Nanobody substitutions against the bacterial UPF0235 protein DRQ02_01205

The target is the bacterial UPF0235 protein DRQ02_01205: MSKISVRVYPNASKDEILGFDGRGRLKVSVCVPPVKGAANKHLIKLLAKRLGIAKSQISILSGEKSRDKLIEISEIAESPADLLKEKSP

The starting nanobody, numbered sequentially like the target, is: QVQLQESGGGLVQAGGSLRLSCAGSGRFENVYLTAWFRQAPGKEREFVSSINTIGDKLVYRDSVKGRFTIARDNAANAVYLQMNSLKPEDTAVYYCAARHIVGDDVYWGQGTQVTVSS

Predicted structure:
Amino acid sequence: MSKISVRVYPNASKDEILGFDGRGRLKVSVCVPPVKGAANKHLIKLLAKRLGIAKSQISILSGEKSRDKLIEISEIAESPADLLKEKSP
Amino acid sequence: QVQLQESGGGLVQAGGSLRLSCAGSGRFENVYLTAWFRQAPGKEREFVSSINTIGDKLVYRDSVKGRFTIARDNAANAVYLQMNSLKPEDTAVYYCAARHIVGDDVYWGQGTQVTVSS
């Protein structure tokens, strides 16, 4: 199991992973307001896609209603080789 | 953007050791998955080993387990492959590849030749 700190920026123009800041938090923007878990749903979907894992492998450990979240990722994962086999023709 | 450069290849006798380096430039702090692949003449490129810093996960091809060790040095912006007990079948061009957390980009190095003589 791995944990990552995430900073969420809601009301953005698109869902986007912006990279790590100097404190080791992953910056993420989402194109929805921070209401009724909409931002959390977009965050989980975006992380799952980027990391090549199922949404069920991602859970919010703390900060569910906060822009600063602690995310847990299950170690049940696809082969890392499959993540790198894709190449631009 | 990340540029990758492999080094450390060369000619070695069977049973010997080499340490490959994959040095990254640019925004290497955003690289979460790095892998080594190898390709012998006339063969398809094959997976060797990977390190995923988000999952704290190391993966090895079965034929190299116990002989090869992958490690990441964040201070040097580099990933290493320590190759011990080398065999002639390990002869190949070794490539590093990296997946960046920003975007869907995968970056490939130019390769470094490893030749293991009997």
């Amino acid at each position: 199991m791995s944990k990552i700190s995430v900073r969420v920026y809601p009301n953005a123009s698109k869902d986007e992973i912006l990279g790590f800041d100097g404190r080791g938090r992953l910056k993420v923007s989402v194109c929805v307001p921070p209401v009724k878990g909409a931002a959390n749903k977009h965050l989980i979907k975006l992380l799952a896609k980027r990391l090549g894992i199922a949404k069920s492998q991602i859970s919010i450990l703390s900060g569910e209603k906060s822009r600063d979240k602690l995310i847990e990722i299950s170690e049940i994962a696809e082969s890392p080789a499959d993540l790198l086999k894709e190449k631009s023709p | 953007q990340v540029q990758l450069q492999e080094s450390g290849g060369g000619l070695v006798q069977a049973g010997g050791s080499l340490r490959l380096s994959c040095a990254g430039s640019g925004r290497f702090e955003n690289v979460y998955l790095t892998a080594w692949f190898r390709q012998a003449p006339g063969k398809e490129r094959e997976f060797v080993s990977s390190i995923n810093t988000i999952g704290d996960k190391l993966v090895y091809r079965d034929s190299v387990k116990g002989r090869f060790t992958i490690a990441r040095d964040n201070a040097a912006n580099a990933v290493y492959l320590q190759m011990n007990s080398l065999k002639p079948e390990d002869t190949a061009v070794y490539y590093c590849a990296a997946r960046h957390i920003v975007g869907d980009d995968v970056y490939w190095g130019q390769g470094t030749q490893v030749t293991v003589s009997s």

All structures and effects on binding here are computed predictions, not measurements.

The first design changes binder aspartate 56 to arginine in CDR2 and glycine 103 to threonine in CDR3. Asp56 grazes target Ser2, and the Gly103 backbone hydrogen-bonds to target Arg50. The variant's predicted affinity increases. Neither new residue makes firm contact, but binder Val102 now supplies a backbone bond to Arg50, suggesting that the loop settles differently. Both substitutions enter the running best.

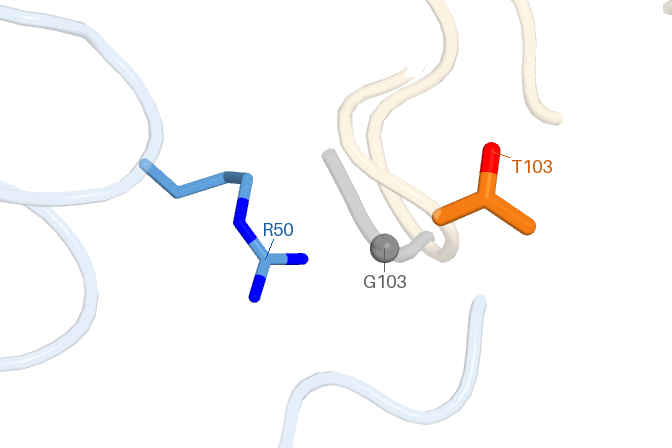
Glycine 103 to threonine, with the old residue gray, the new one orange and target Arg50 blue. In every panel, a dashed line is a polar contact in that particular model; the text goes by what most predictions agree on, which may be fewer bonds.

Next come asparagine 30 to lysine in CDR1 and valine 106 to alanine in CDR3. Asn30 hydrogen-bonds to the target's Phe20 backbone, while Val106 rests against target Leu84 and Lys87. There is reason to expect that the pair makes binding much weaker. No reliable pose emerges, though lost packing or a poorly accommodated lysine could be responsible.

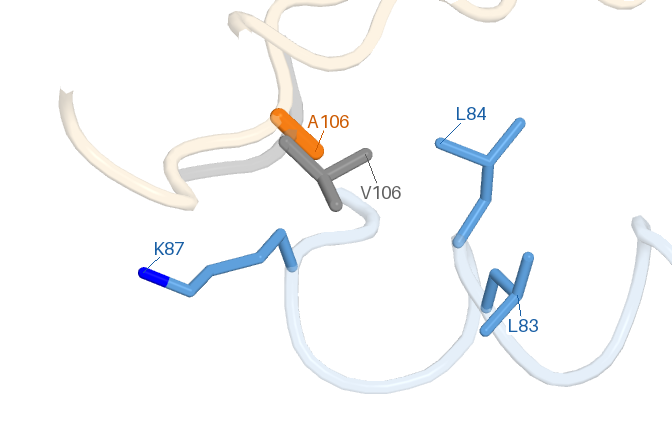
Valine 106 to alanine, with target Leu83, Leu84 and Lys87.

Within CDR3, arginine 99 to glutamine is paired with isoleucine 101 to glutamate. Arg99 bonds to the target's Leu83 backbone, and Ile101 nestles among target Ile17, Phe20, Leu26 and Arg50. The change is predicted to hurt binding badly. The complex cannot be modelled confidently, but burying a carboxylate in that largely hydrophobic pocket would probably be costly.

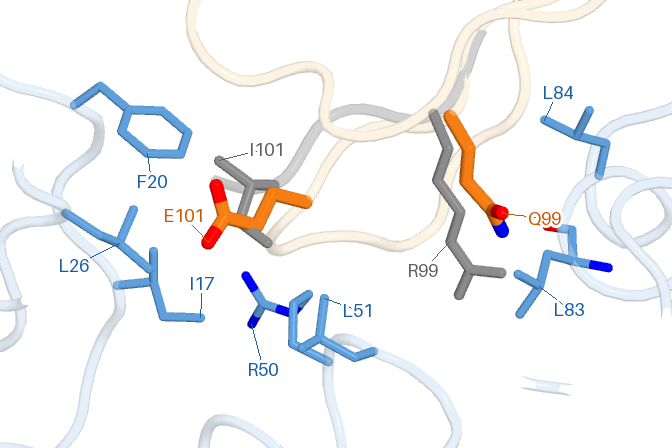
Arginine 99 to glutamine and isoleucine 101 to glutamate, overlaid on the earlier pose with target Phe20 and Leu83.

In CDR2, asparagine 52 to aspartate accompanies glycine 55 to leucine. Asn52 brushes target Ile76, and Gly55 brushes target Ser2 and Lys3. The pair renders the modelled binder neither more nor less potent. Leu55 reaches target Ile73, while Asp52 has no lasting contact, so the effects may be small or may cancel. Neither is kept.

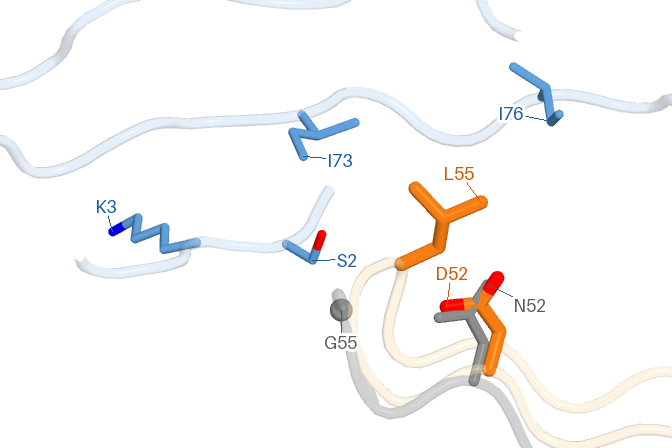
Asparagine 52 to aspartate and glycine 55 to leucine, with target Ser2, Ile73 and Ile76.

Isoleucine 101 to glutamate now comes with valine 102 to leucine. Both original residues bond through their backbones to target Arg50, and Ile101 fills the pocket. With this variant, binding is expected to fall far below the running best. Its pose is uncertain, but the glutamate it shares with the earlier CDR3 pair is the likeliest cause.

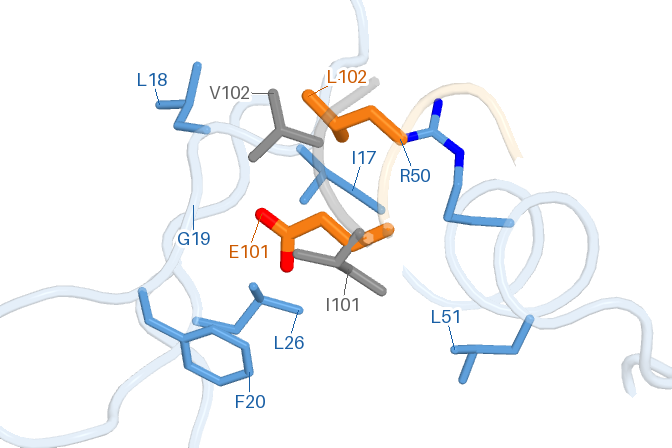
Isoleucine 101 to glutamate and valine 102 to leucine, overlaid on the earlier pose with target Ile17, Phe20 and Arg50.

Arginine 99 to valine and isoleucine 101 to leucine again alter the bond to target Leu83 and the pocket residue. What this variant does to predicted binding is reduce it sharply. There is no dependable pose. The pocket may need isoleucine's shape as well as its hydrophobicity, although the loss of Arg99 confounds that reading.

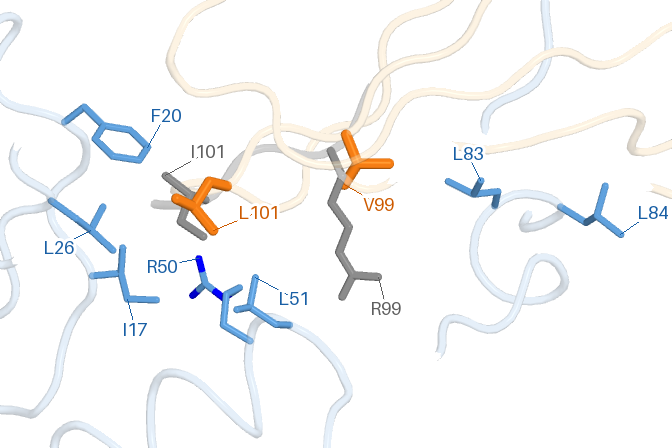
Arginine 99 to valine and isoleucine 101 to leucine, with target Phe20, Leu26 and Leu83.

Another design combines isoleucine 54 to aspartate in CDR2 with arginine 99 to tyrosine. Ile54 lies against target Ile4 and Leu51, and Arg99 bonds to target Leu83. Computed affinity decreases. Tyr99 bonds to the target's Arg50 backbone and meets its Leu83 and Lys87, but Asp54 finds no stable partner, and binder Ile101 loses target Phe20. Lost hydrophobic packing plausibly outweighs the tyrosine's contacts.

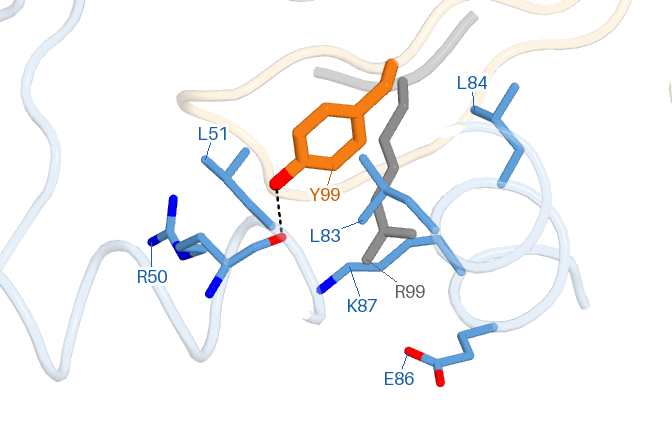
Arginine 99 to tyrosine, with target Arg50, Leu83 and Lys87.

Asparagine 30 to methionine and isoleucine 101 to proline replace residues that engage target Phe20, by hydrogen bonding and packing respectively. There is reason to expect far weaker binding. No trustworthy pose results. Proline lacks a backbone NH and restricts the loop, so it may spoil the fit in the pocket.

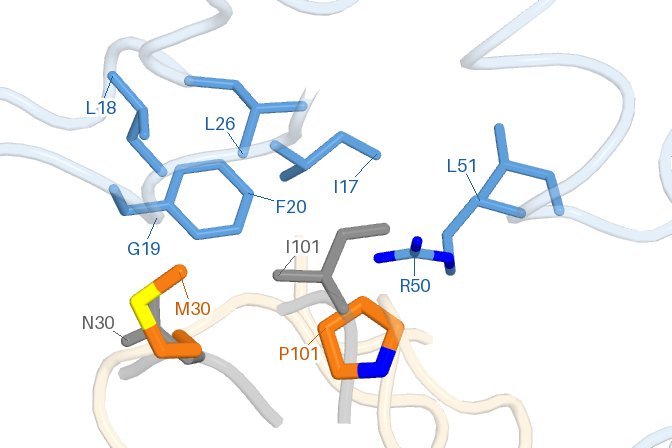
Asparagine 30 to methionine and isoleucine 101 to proline, overlaid on the earlier pose with target Phe20 and Arg50.

Tyrosine 32 to phenylalanine in CDR1 is tried with asparagine 52 to aspartate. Tyr32 leans on target Leu51, and Asn52 skims target Ile76. The change hurts predicted binding severely and leaves the pose unresolved. Since Asp52 is tolerated alongside Leu55, suspicion falls on the missing tyrosine hydroxyl, which probably supplies a bond to the target's Arg50 backbone in the starting design.

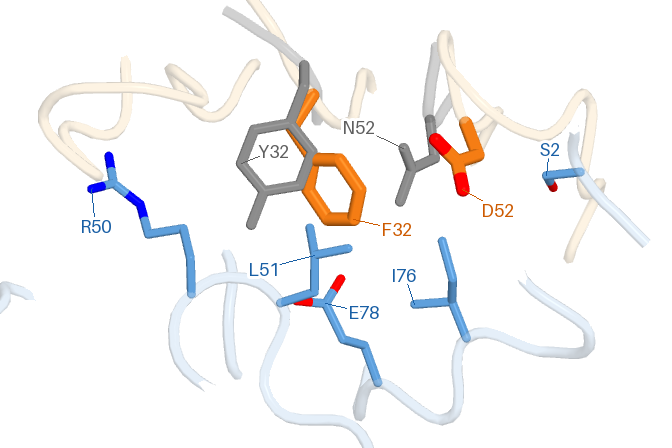
Tyrosine 32 to phenylalanine and asparagine 52 to aspartate, with target Arg50, Leu51 and Ile76.

The next pair is isoleucine 54 to phenylalanine and valine 102 to phenylalanine. Ile54 contacts target Ile4 and Leu51, and the Val102 backbone bonds to target Arg50. These substitutions are predicted to render the binder much less potent. The rings may be too bulky, though without a credible pose that is a guess.

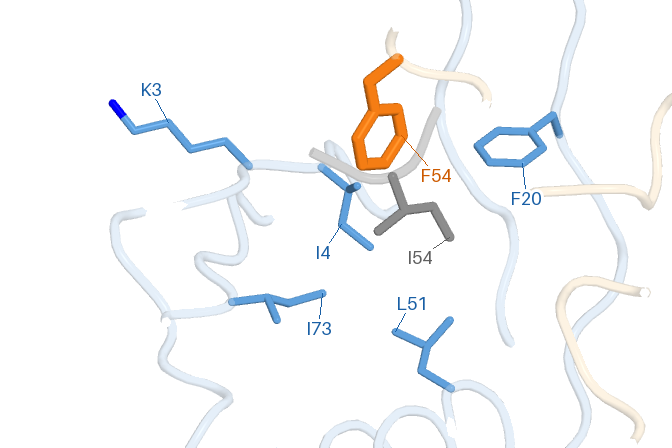
Isoleucine 54 to phenylalanine, overlaid on the earlier pose with target Ile4 and Leu51.

Tyrosine 32 to asparagine and isoleucine 54 to leucine both alter side chains resting on target Leu51. Binding is expected to drop steeply relative to the running best. The binder cannot be placed reliably, but a small polar asparagine seems unlikely to cover Leu51 as the ring does.

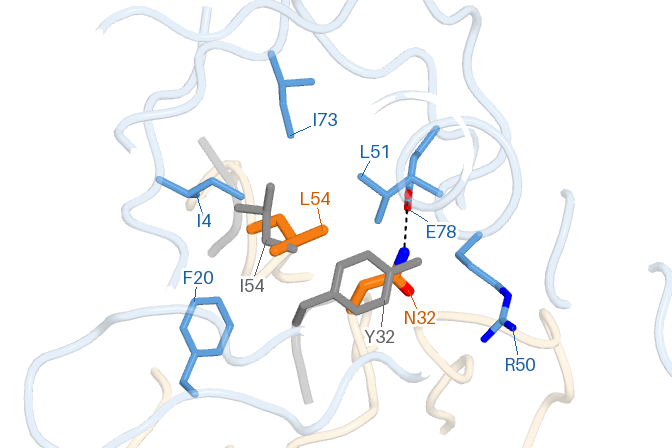
Tyrosine 32 to asparagine and isoleucine 54 to leucine, with target Ile4, Arg50 and Leu51.

Glycine 55 to leucine returns, with aspartate 105 to asparagine in CDR3. Gly55 grazes target Ser2 and Lys3, and Asp105 has no consistent partner. What this variant does to modelled binding is improve it. Leu55 lightly touches target Ser2 and Ile73, Asn105 brushes target Glu86, and binder Tyr32 and Ile54 regain hydrogen bonds to target Arg50 and Ser2. Removing a negative charge near Glu86 may help, though neither substitution is tested alone. Both are carried forward.

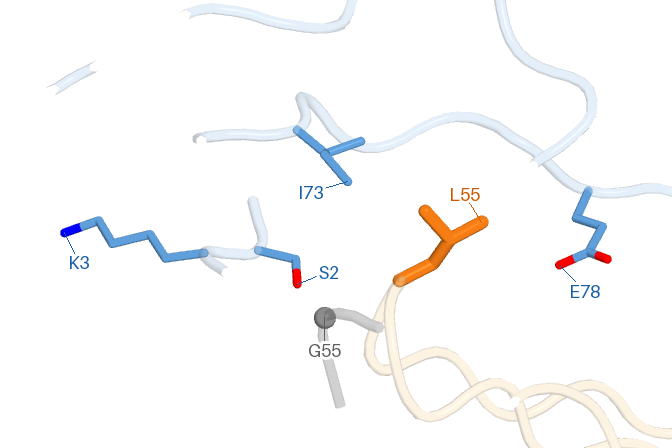
Glycine 55 to leucine, with target Ser2, Lys3 and Ile73.

In CDR3, histidine 100 to serine comes with aspartate 104 to glycine. His100 makes no persistent contact, whereas Asp104 forms a salt bridge with target Arg50. Predicted affinity increases. Both new residues only skim Arg50, but binder Ile101 now also reaches target Leu51. Smaller neighbours may let it seat better, and an exposed salt bridge is often worth little. This becomes the running best.

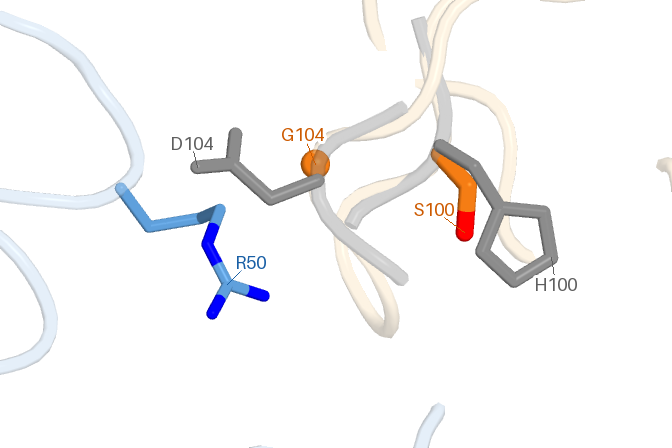
Histidine 100 to serine and aspartate 104 to glycine, with target Arg50.

Binder serine 50 to asparagine in CDR2 is combined with valine 102 to proline. Ser50 now has no firm contact, while the Val102 backbone bonds to target Arg50. There is reason to expect that this makes binding much weaker. The pose is unreliable, but proline could disrupt that bond or bend the loop beside Ile101.

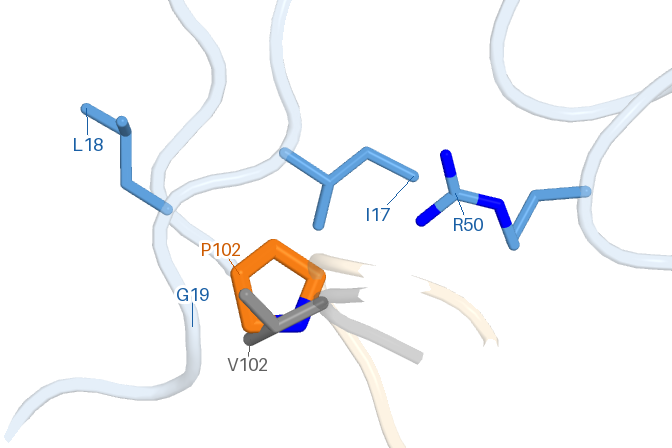
Valine 102 to proline, overlaid on the earlier pose with target Ile17, Leu18 and Arg50.

In CDR1, glutamate 29 to aspartate accompanies tyrosine 32 to arginine. Glu29 grazes target Phe20, and Tyr32 engages target Arg50 and Leu51. The change hurts computed binding. Asp29 still grazes Phe20, and Arg32 moves onto it, while binder Asn30 loses its hydrogen bond and Ile101 loses some packing. Arginine apparently fails to replace tyrosine and unsettles its neighbours.

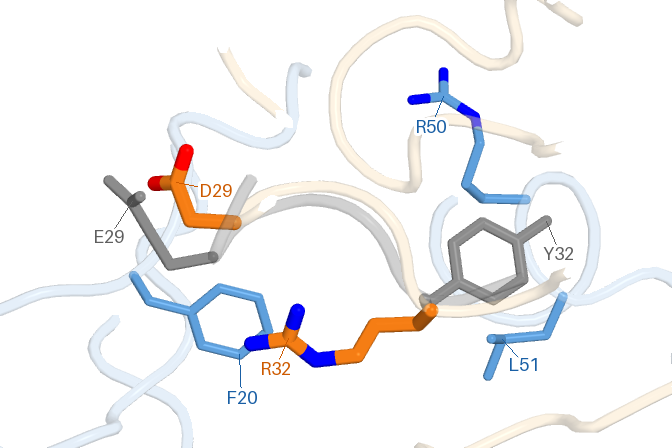
Glutamate 29 to aspartate and tyrosine 32 to arginine, with target Phe20, Arg50 and Leu51.

Glutamate 29 to aspartate is then paired with lysine 57 to leucine in CDR2. The old residues lightly touch target Phe20 and Ala77 respectively. The pair leaves the binder's predicted potency about the same and is not kept. Leu57 only brushes target Ile76 and Glu78. Both positions seem peripheral, which points to Arg32 as the previous design's problem.

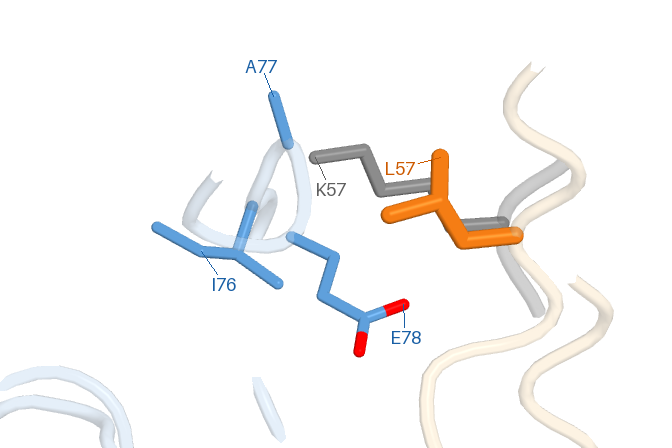
Lysine 57 to leucine, with target Ile76, Ala77 and Glu78.

Asparagine 30 to aspartate comes with arginine 56 to valine. Asn30 bonds to the target's Phe20 backbone, and Arg56 now rests on target Ser2. Binding is expected to stay level with the running best, which is retained. Val56 keeps the Ser2 contact, while Asp30 loses the bond and merely grazes target Gly19, suggesting that this bond is dispensable.

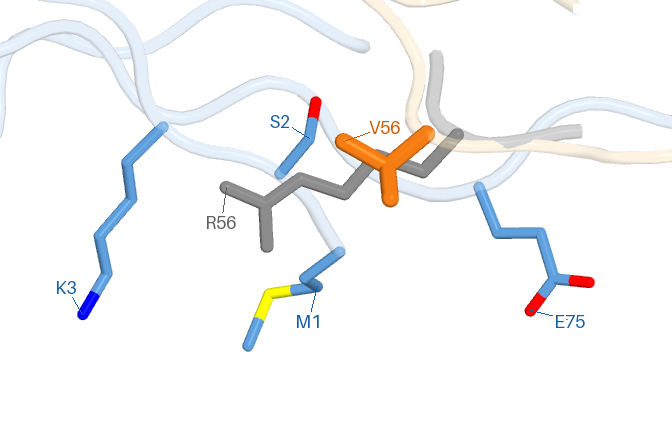
Arginine 56 to valine, with target Ser2, Lys3 and Glu75.

The best design overall carries Leu55, Arg56, Ser100, Thr103, Gly104 and Asn105, and is predicted to bind far better than the start, with a confidently modelled interface. Its sequence is: QVQLQESGGGLVQAGGSLRLSCAGSGRFENVYLTAWFRQAPGKEREFVSSINTILRKLVYRDSVKGRFTIARDNAANAVYLQMNSLKPEDTAVYYCAARSIVTGNVYWGQGTQVTVSS

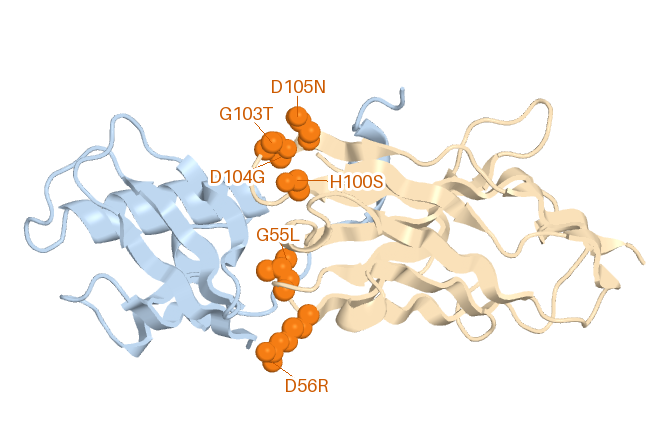
The final complex, with the target pale blue, the binder pale orange and the substituted side chains as orange spheres.

The predictions favor a hydrophobic core supported by hydrogen bonds involving the backbone. Binder position 101 suits isoleucine, seated among target Ile17, Phe20, Leu26, Arg50 and Leu51, with valine at 102 adding a backbone bond to Arg50. Position 32 suits tyrosine, which both covers Leu51 and bonds to Arg50, and position 54 suits isoleucine against Leu51. Around these, binder Leu55 meets target Ile53 and Ile73, while binder Leu33, Phe37, Phe47 and Val59 cover the target helix bearing Pro80, Leu83 and Leu84.

The predictions also favor small or uncharged residues at binder positions 100 and 103 to 105, even at the cost of a salt bridge, and tolerate some variation at 29, 30, 56 and 57. They disfavor designs with acidic residues at 54 or 101, proline at 101 or 102, phenylalanines at 54 and 102, or any of the tested replacements for Tyr32 and Ile101, even conservative ones. Because the substitutions come in pairs, each single-position preference remains an inference.